Antibody Fv design against a JAB domain-containing protein from Olsenella

Target sequence: MQIPVMQIELVQHGIIDVNVDSPYVYGVETANRVFTSTLGRMNTEVVGLLYLDSTHKVIGYSTIAMGAVDRVTSSVAQIIRTALLSNASYIIVAHNHPSGVCEITEPDIALTKRIGAAAQLMDISLIDSLVVCPSGEFASIRESMGRKQ

Starting Fv, with VH and VL each numbered sequentially: VH: DVQLQESGPSLVKPSQTLSLTCSVTGDFNMFQFISWIRKFPGNRLEYMGYVTYDGRTLYNPSLKSRISITRDTSKNQYYLDLNSVTTEDTATYYCANYGTEYWGQGTLVTVSA VL: DIVLTQSPATLSVTPGNSVSLSCRASQSVEKDFHWYQQKSHESPRLLIKYASRQASGIPSRFSGSGSGTDFTLSINSVETEDFGMYFCQQDYEPPFTFGGGTKLEIK

The predicted pose of the binder on its target:
Amino acid sequence: MQIPVMQIELVQHGIIDVNVDSPYVYGVETANRVFTSTLGRMNTEVVGLLYLDSTHKVIGYSTIAMGAVDRVTSSVAQIIRTALLSNASYIIVAHNHPSGVCEITEPDIALTKRIGAAAQLMDISLIDSLVVCPSGEFASIRESMGRKQ
Amino acid sequence: DVQLQESGPSLVKPSQTLSLTCSVTGDFNMFQFISWIRKFPGNRLEYMGYVTYDGRTLYNPSLKSRISITRDTSKNQYYLDLNSVTTEDTATYYCANYGTEYWGQGTLVTVSA
Amino acid sequence: DIVLTQSPATLSVTPGNSVSLSCRASQSVEKDFHWYQQKSHESPRLLIKYASRQASGIPSRFSGSGSGTDFTLSINSVETEDFGMYFCQQDYEPPFTFGGGTKLEIK
């Protein structure tokens, strides 16, 4: 019987060049500039994923295309798989609204909750989930889920 | 919505450990990173550090040898321990979320003999 | 550590007038910079996030501007409920730091 020997590899697929002064991300305004430079030109809804190591240093970026009715489940699996393969300690996620409206919807909150729950099981900390627009505006789902009154 | 409440002793003697609890109530929120901030007499605020839900910490270097921030996820409680306190540690102590968008009510801790 | 210097320390104003509060950072914090209000016997309240974005539920008379090292909080037509302490804060680089505060008081 022959048994394949498997190994996991991280393969760089490209490079993005963004106008950011520091490779470390604590405040999400810096993350929004990365997402605006990548997602802001998309004419369809796309999820962007920024990976950070334990020192908050950016270690990678990926995009995940959003599909039809069932894409919430498949998007969470793709987000977690890429974060694990990147050895991320922290993630920041974003998606675009090509219409230019930075309005947080109930589906956006539901997706964020699922991503957060899955990341937590894998010891990955979700810093924030952003809705980004071509103008460079963004809305923070973390802020929207905070205090009321 | 999430509510934060600090609790613990209001008086601590020098050289002892100051121990406070932040109780978190409301809907579960995957952004439950808890920060501790203190306000000294004279209105100076100091960010002390945070702990993530899964136990990662970041401490203010000025406190690194004395501070411990921990949590008990089964009780949804987060803890601040500050060792070897002096009268200079007299302050109002707040817990807040990571982005300091929402804060507890604060608890005054006086360090005196 | 990034030092945030607020000026003035105290600002006296007649309700209805407009004011500006200043905060200067010792090095660039880009736009990872925020403004808080703290009234007597209350916890700090987020006013402005990322230099210029109003927090949810904050009256439109509050606005923020700046980037890098120089930041301004503006209050158009101050109301009596606006008196209290105002703090700036950066989360660009740990340790995250606050300014020394500006007390806004009635003239």

All structures and effects on binding described here are computed predictions, not measurements.

Step 1. VH Y98->L + VL Y50->F comes out far behind the starting sequence in the prediction. VH Y98 hydrogen-bonds to the backbone of target Y26 and rests against I127 and R142, whereas leucine only grazes R142. VL F50 keeps the tyrosine's contacts with target V28, E29 and F138. The salt bridge from VH E101 to target R142 also disappears. The visible damage points toward VH 98, in CDR-H3, although the paired mutations cannot be judged separately.

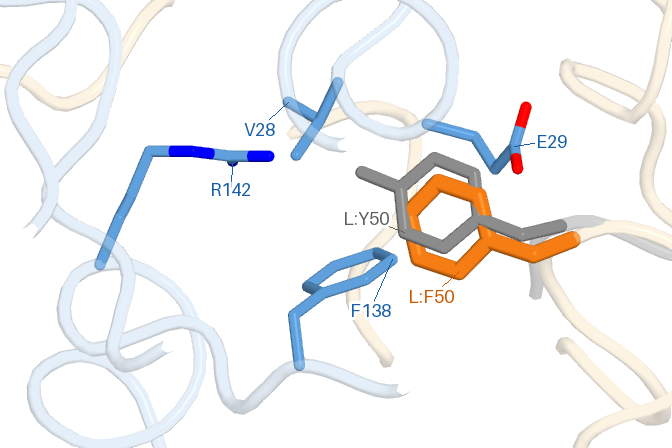
VL Y50->F beside target V28, E29, F138 and R142, with the old side chain gray, the new one orange and target residues blue. Each close-up shows one of several predicted models, with close polar atoms joined by dashes; the text follows the consensus of the predictions, so the two can differ.

Step 2. VH R56->L + VH E101->S is predicted to be strongly deleterious. In the parent sequence, VH R56 of CDR-H2 lies against target S89 and Y90 and hydrogen-bonds to the D123 backbone, while VH E101 forms a salt bridge with target R142. Neither replacement can reproduce these polar interactions. The mutant yields no reliable bound structure, so its contacts cannot be read.

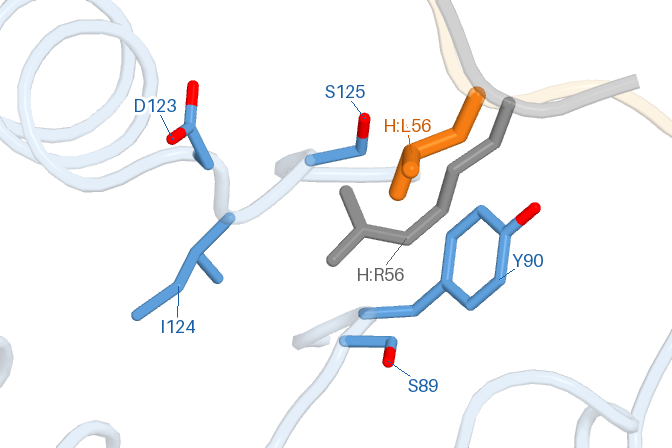
VH R56->L near target S89, Y90, D123 and S125.

Step 3. With VH M30->P, computed binding goes up. This CDR-H1 position touches target T112, K113, G116 and M145 both before and after. The gains lie elsewhere: VH F28 now reaches target K113 and A117, and VH T52 reaches Y90. Proline restricts the backbone, so it may hold the loop in a shape that presents its neighbors better. The mutant becomes the parent sequence.

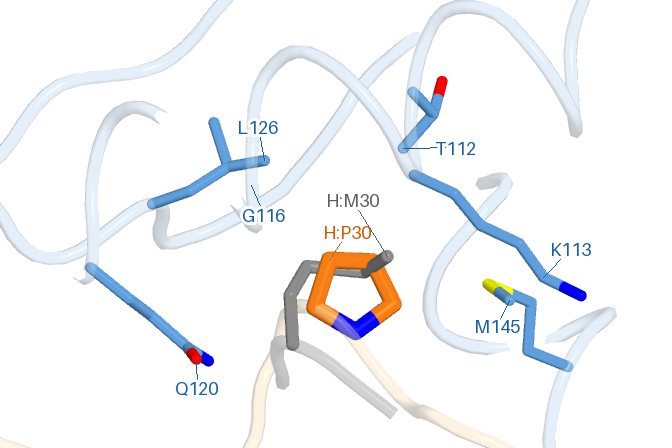
VH M30->P with target T112, K113, G116 and M145.

Step 4. VH Y98->F + VH Y102->V is expected to hurt. Without the hydroxyl, VH F98 loses the hydrogen bond to the target Y26 backbone, and it also leaves I127 while still touching R142. VH V102 meets target G146 just as the tyrosine does. The hydroxyl at VH 98 may therefore matter, though valine could share the cost.

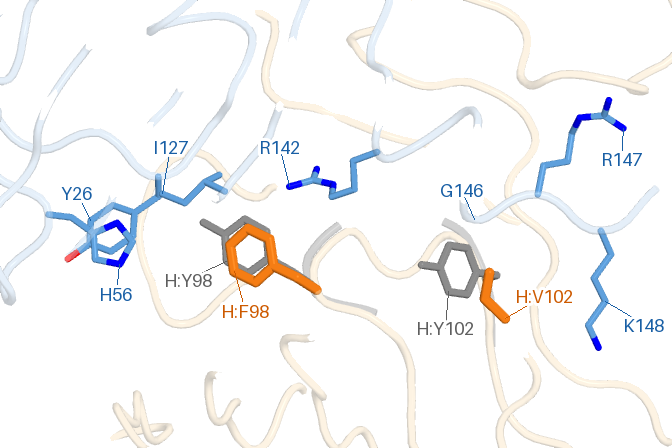
VH Y98->F + VH Y102->V with target Y26, I127, R142 and G146.

Step 5. VH P30->I + VH R56->N comes out behind in the prediction. VH I30 retains target T112, K113 and G116 but loses M145, and VH F28 withdraws from target K113, A117 and Q120. VH R56 in the parent sequence hydrogen-bonds to target S125 and the backbones of S89 and D123; the shorter asparagine merely touches Y90. Either loss could account for the result.

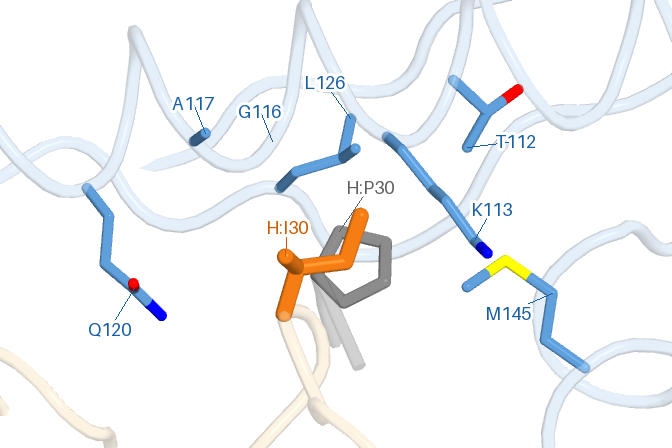
VH P30->I among target T112, K113, G116 and M145.

Step 6. Computed binding goes down with VH F28->W + VH Y98->W. VH W28 gains a hydrogen bond to target Q120 and stays on A117, but gives up K113. VH W98 keeps target I127 while losing R142 and the bond to the Y26 backbone. The larger rings may fit poorly here, and the parent sequence is unchanged.

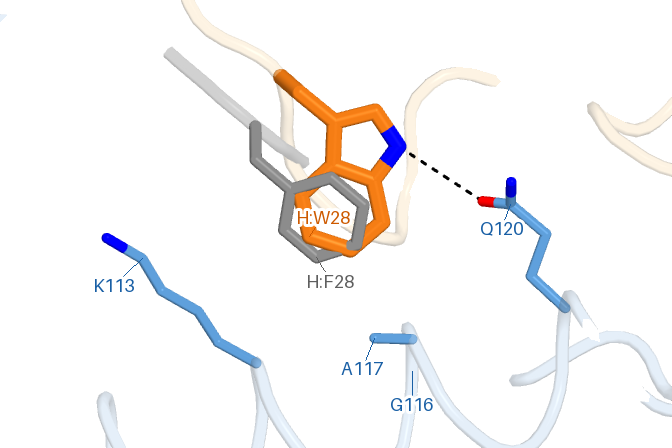
VH F28->W beside target K113, A117 and Q120.

Step 7. VH F28->Y + VH T52->M is predicted to be beneficial. VH M52, in CDR-H2, keeps the threonine's contacts with target Y90 and S125 and adds I127, a natural partner for a long, flexible hydrophobic side chain. VH Y28 leaves target K113, A117 and Q120 and finds no stable replacement. The Fv also shifts on the target, letting VH N29 hydrogen-bond to the R142 backbone and touch M145. The gain may come from methionine, the new pose or both, and both mutations enter the parent sequence.

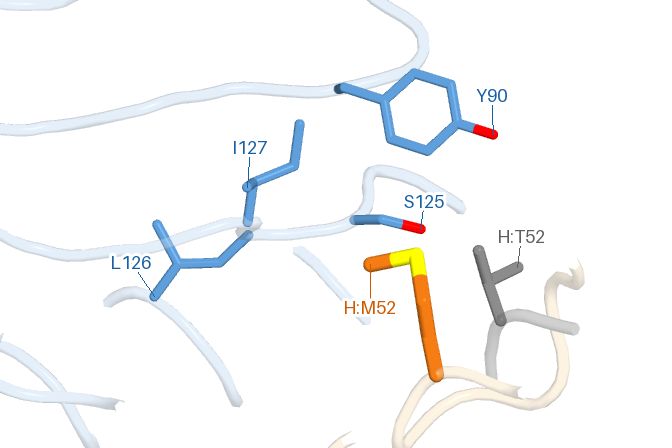
VH T52->M with target Y90, S125 and I127.

Step 8. VH N29->I + VL Y92->N is expected to hurt. VH N29 hydrogen-bonds to the backbones of target R142 and M145; isoleucine has no polar side-chain group and only brushes M145. In CDR-L3, VL Y92 lightly touches target D21, S22, Y26, G27 and T30, and asparagine keeps only a faint contact with Y26. The lost hydrogen bonds are a plausible cause, with the smaller VL side chain possibly contributing.

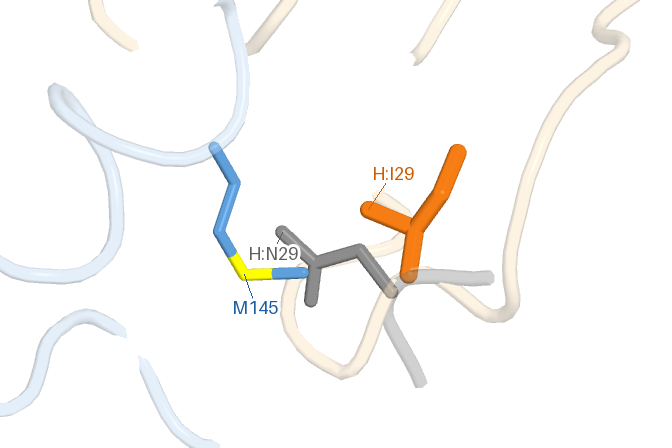
VH N29->I near target M145, with the old binder laid onto the new pose.

Step 9. For VH P30->G + VL Y50->S, computed binding goes down sharply. Glycine gives up the proline's contact with target M145 and frees the backbone. In CDR-L2, VL Y50 covers target V28, E29 and F138 and hydrogen-bonds to E143, but serine reaches only E29. The pose moves, and VH N29 loses its bond to target R142. Added loop flexibility and lost aromatic surface may both be costly.

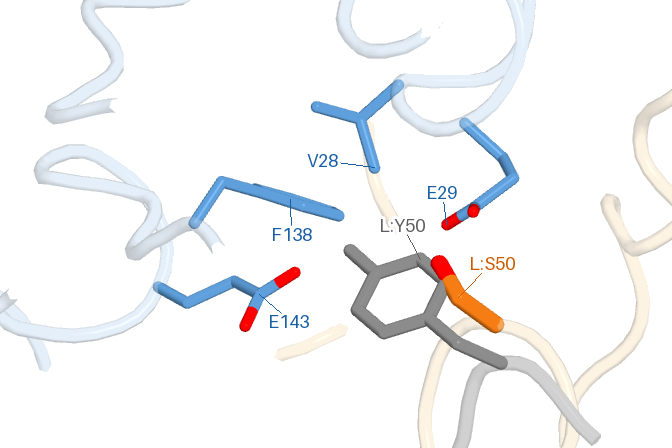
VL Y50->S with target V28, E29, F138 and E143.

Step 10. VH P30->I alone is predicted to be strongly deleterious. Isoleucine actually touches more of the target, adding T112, K113 and G116 to M145. However, the pose shifts: VH N29 loses target R142 and M145, and VH F31 loses K113. This single mutation suggests that proline's value lies in shaping CDR-H1, which extra local contacts do not replace.

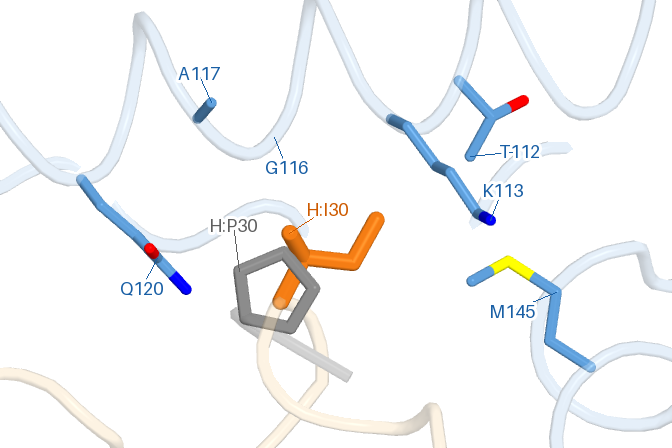
VH P30->I with target T112, K113, G116 and M145, the old binder laid onto the new pose.

Step 11. VH F31->E + VH D54->L falls far behind in the prediction. The VH F31 ring nestles among target T112, K113, G116, R142 and M145, whereas glutamate touches only G116 and L126. VH L54 stays on target Q120 and lies along D123, I124 and S125, but loses the aspartate's hydrogen bond to S125. Placing a charge in a site suited to a ring is probably costly, as may be the missing bond.

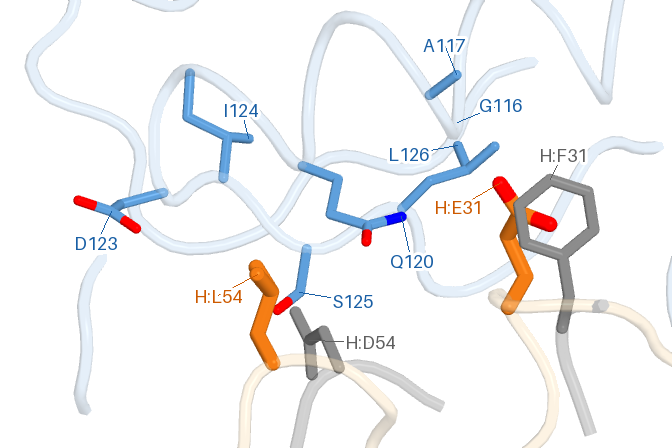
VH F31->E + VH D54->L with target G116, Q120, D123, S125 and L126.

Step 12. VH D27->N + VL E30->Y is expected to help. VL E30, in CDR-L1, forms a salt bridge with target R33 but sits close to the acidic D21 and E29. Tyrosine removes that like-charge crowding, keeps the hydrogen bond to the D21 backbone and lies against V20 and R33. VH N27 retains target G146 and loses K148. Relief of repulsion plausibly outweighs the lost salt bridge, though neither mutation is tested alone. Both are carried forward.

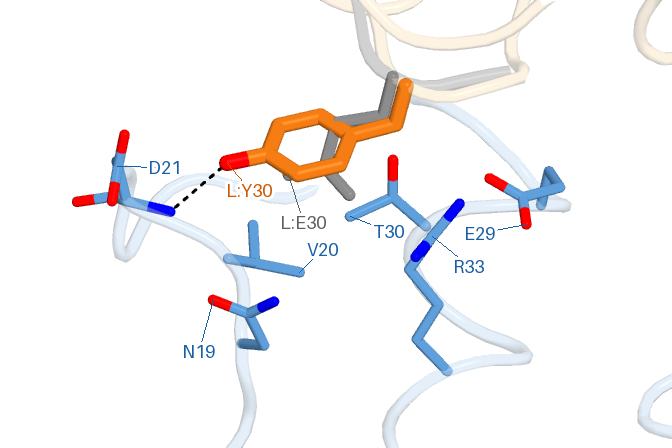
VL E30->Y with target V20, D21, E29 and R33.

Step 13. VH N29->D + VH D54->N is predicted to be neutral. VH D29 exchanges the hydrogen bond to the target R142 backbone for a salt bridge with K113, and still touches M145. VH N54 preserves the contact with target Q120 and the bond to S125, suggesting that this position needs no charge. The parent sequence stays as it is.

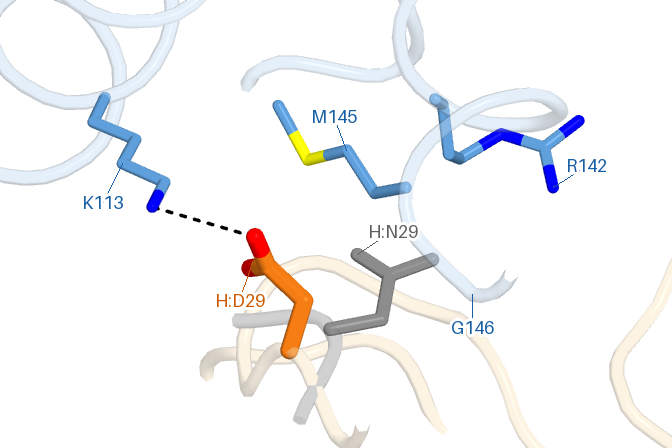
VH N29->D with target K113, R142 and M145.

Step 14. Computed binding goes down with VH N29->T + VH L58->I. VH T29 loses the bond to the target R142 backbone and only skims K113 and M145, while VH F31 slips off K113 and G116. VH I58 touches target Y26 as leucine does. As in step 8, a beta-branched residue at VH 29 loses a polar anchor without supplying another, which may explain the decline.

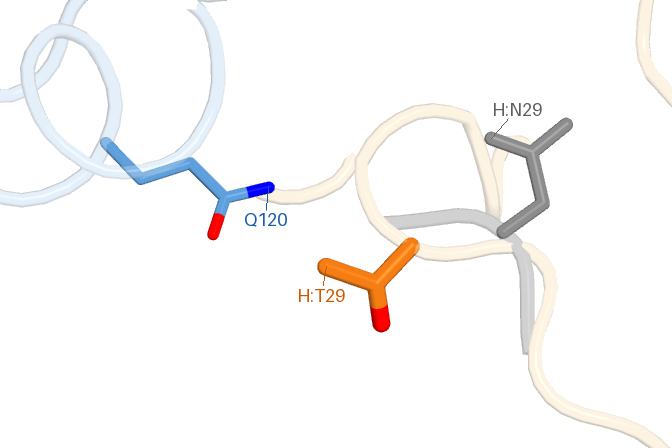
VH N29->T with target Q120, the old binder laid onto the new pose.

Step 15. VH Y102->L + VL K49->E comes out about level in the prediction. VH 102 moves its contact from target G146 to K148. The charge reversal at the framework position VL 49 trades a salt bridge with target E143 for one with R147, while placing like charges together at E143. Gains and losses appear to cancel, and neither mutation is kept.

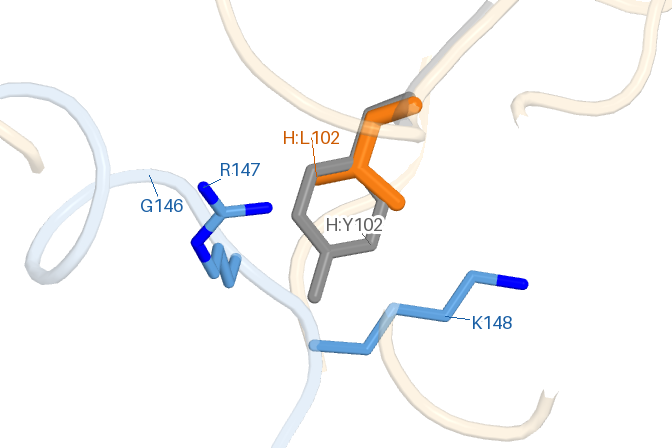
VH Y102->L beside target G146, R147 and K148.

The best design overall is the one from step 12, which is predicted to bind far better than the start and has a confidently modelled interface. It carries VH D27->N + VH F28->Y + VH M30->P + VH T52->M + VL E30->Y.

Final sequence: VH: DVQLQESGPSLVKPSQTLSLTCSVTGNYNPFQFISWIRKFPGNRLEYMGYVMYDGRTLYNPSLKSRISITRDTSKNQYYLDLNSVTTEDTATYYCANYGTEYWGQGTLVTVSA VL: DIVLTQSPATLSVTPGNSVSLSCRASQSVYKDFHWYQQKSHESPRLLIKYASRQASGIPSRFSGSGSGTDFTLSINSVETEDFGMYFCQQDYEPPFTFGGGTKLEIK

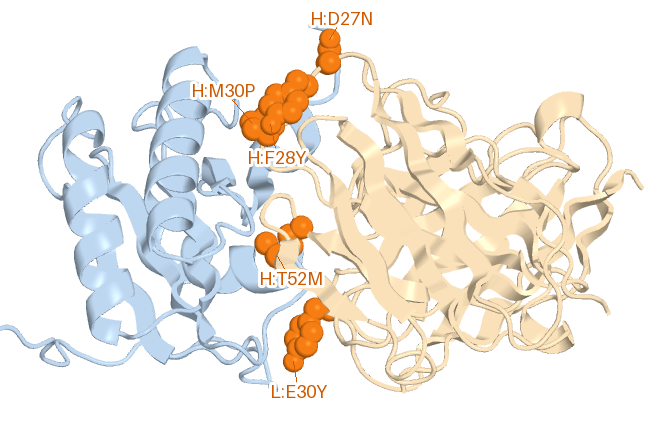
The whole final complex, with the target pale blue, the binder pale orange and side chains that differ from the start as orange spheres.

For this target, the predictions favor a CDR-H1 with proline at VH 30, an aromatic ring at VH 31 between the target's T112 to G116 segment and M145, and asparagine or aspartate at VH 29. Around target Y90 and D123 to I127, they favor a long hydrophobic residue at VH 52, a small hydrogen-bonding one at VH 54 and arginine at VH 56. Tyrosine is preferred at VH 98, near target R142, although its early bond to Y26 is absent from the final model. On the VL side, they favor tyrosine at 50 over target V28 and F138, and an uncharged ring at 30 beside target D21 and R33.

Most of these preferences rest on paired mutations, and the case for VH P30 is the most direct. The predictions argue against isoleucine or glycine at VH 30, beta-branching at VH 29, an acid at VH 31 or VL 30, and shortening VH R56 or VL Y50.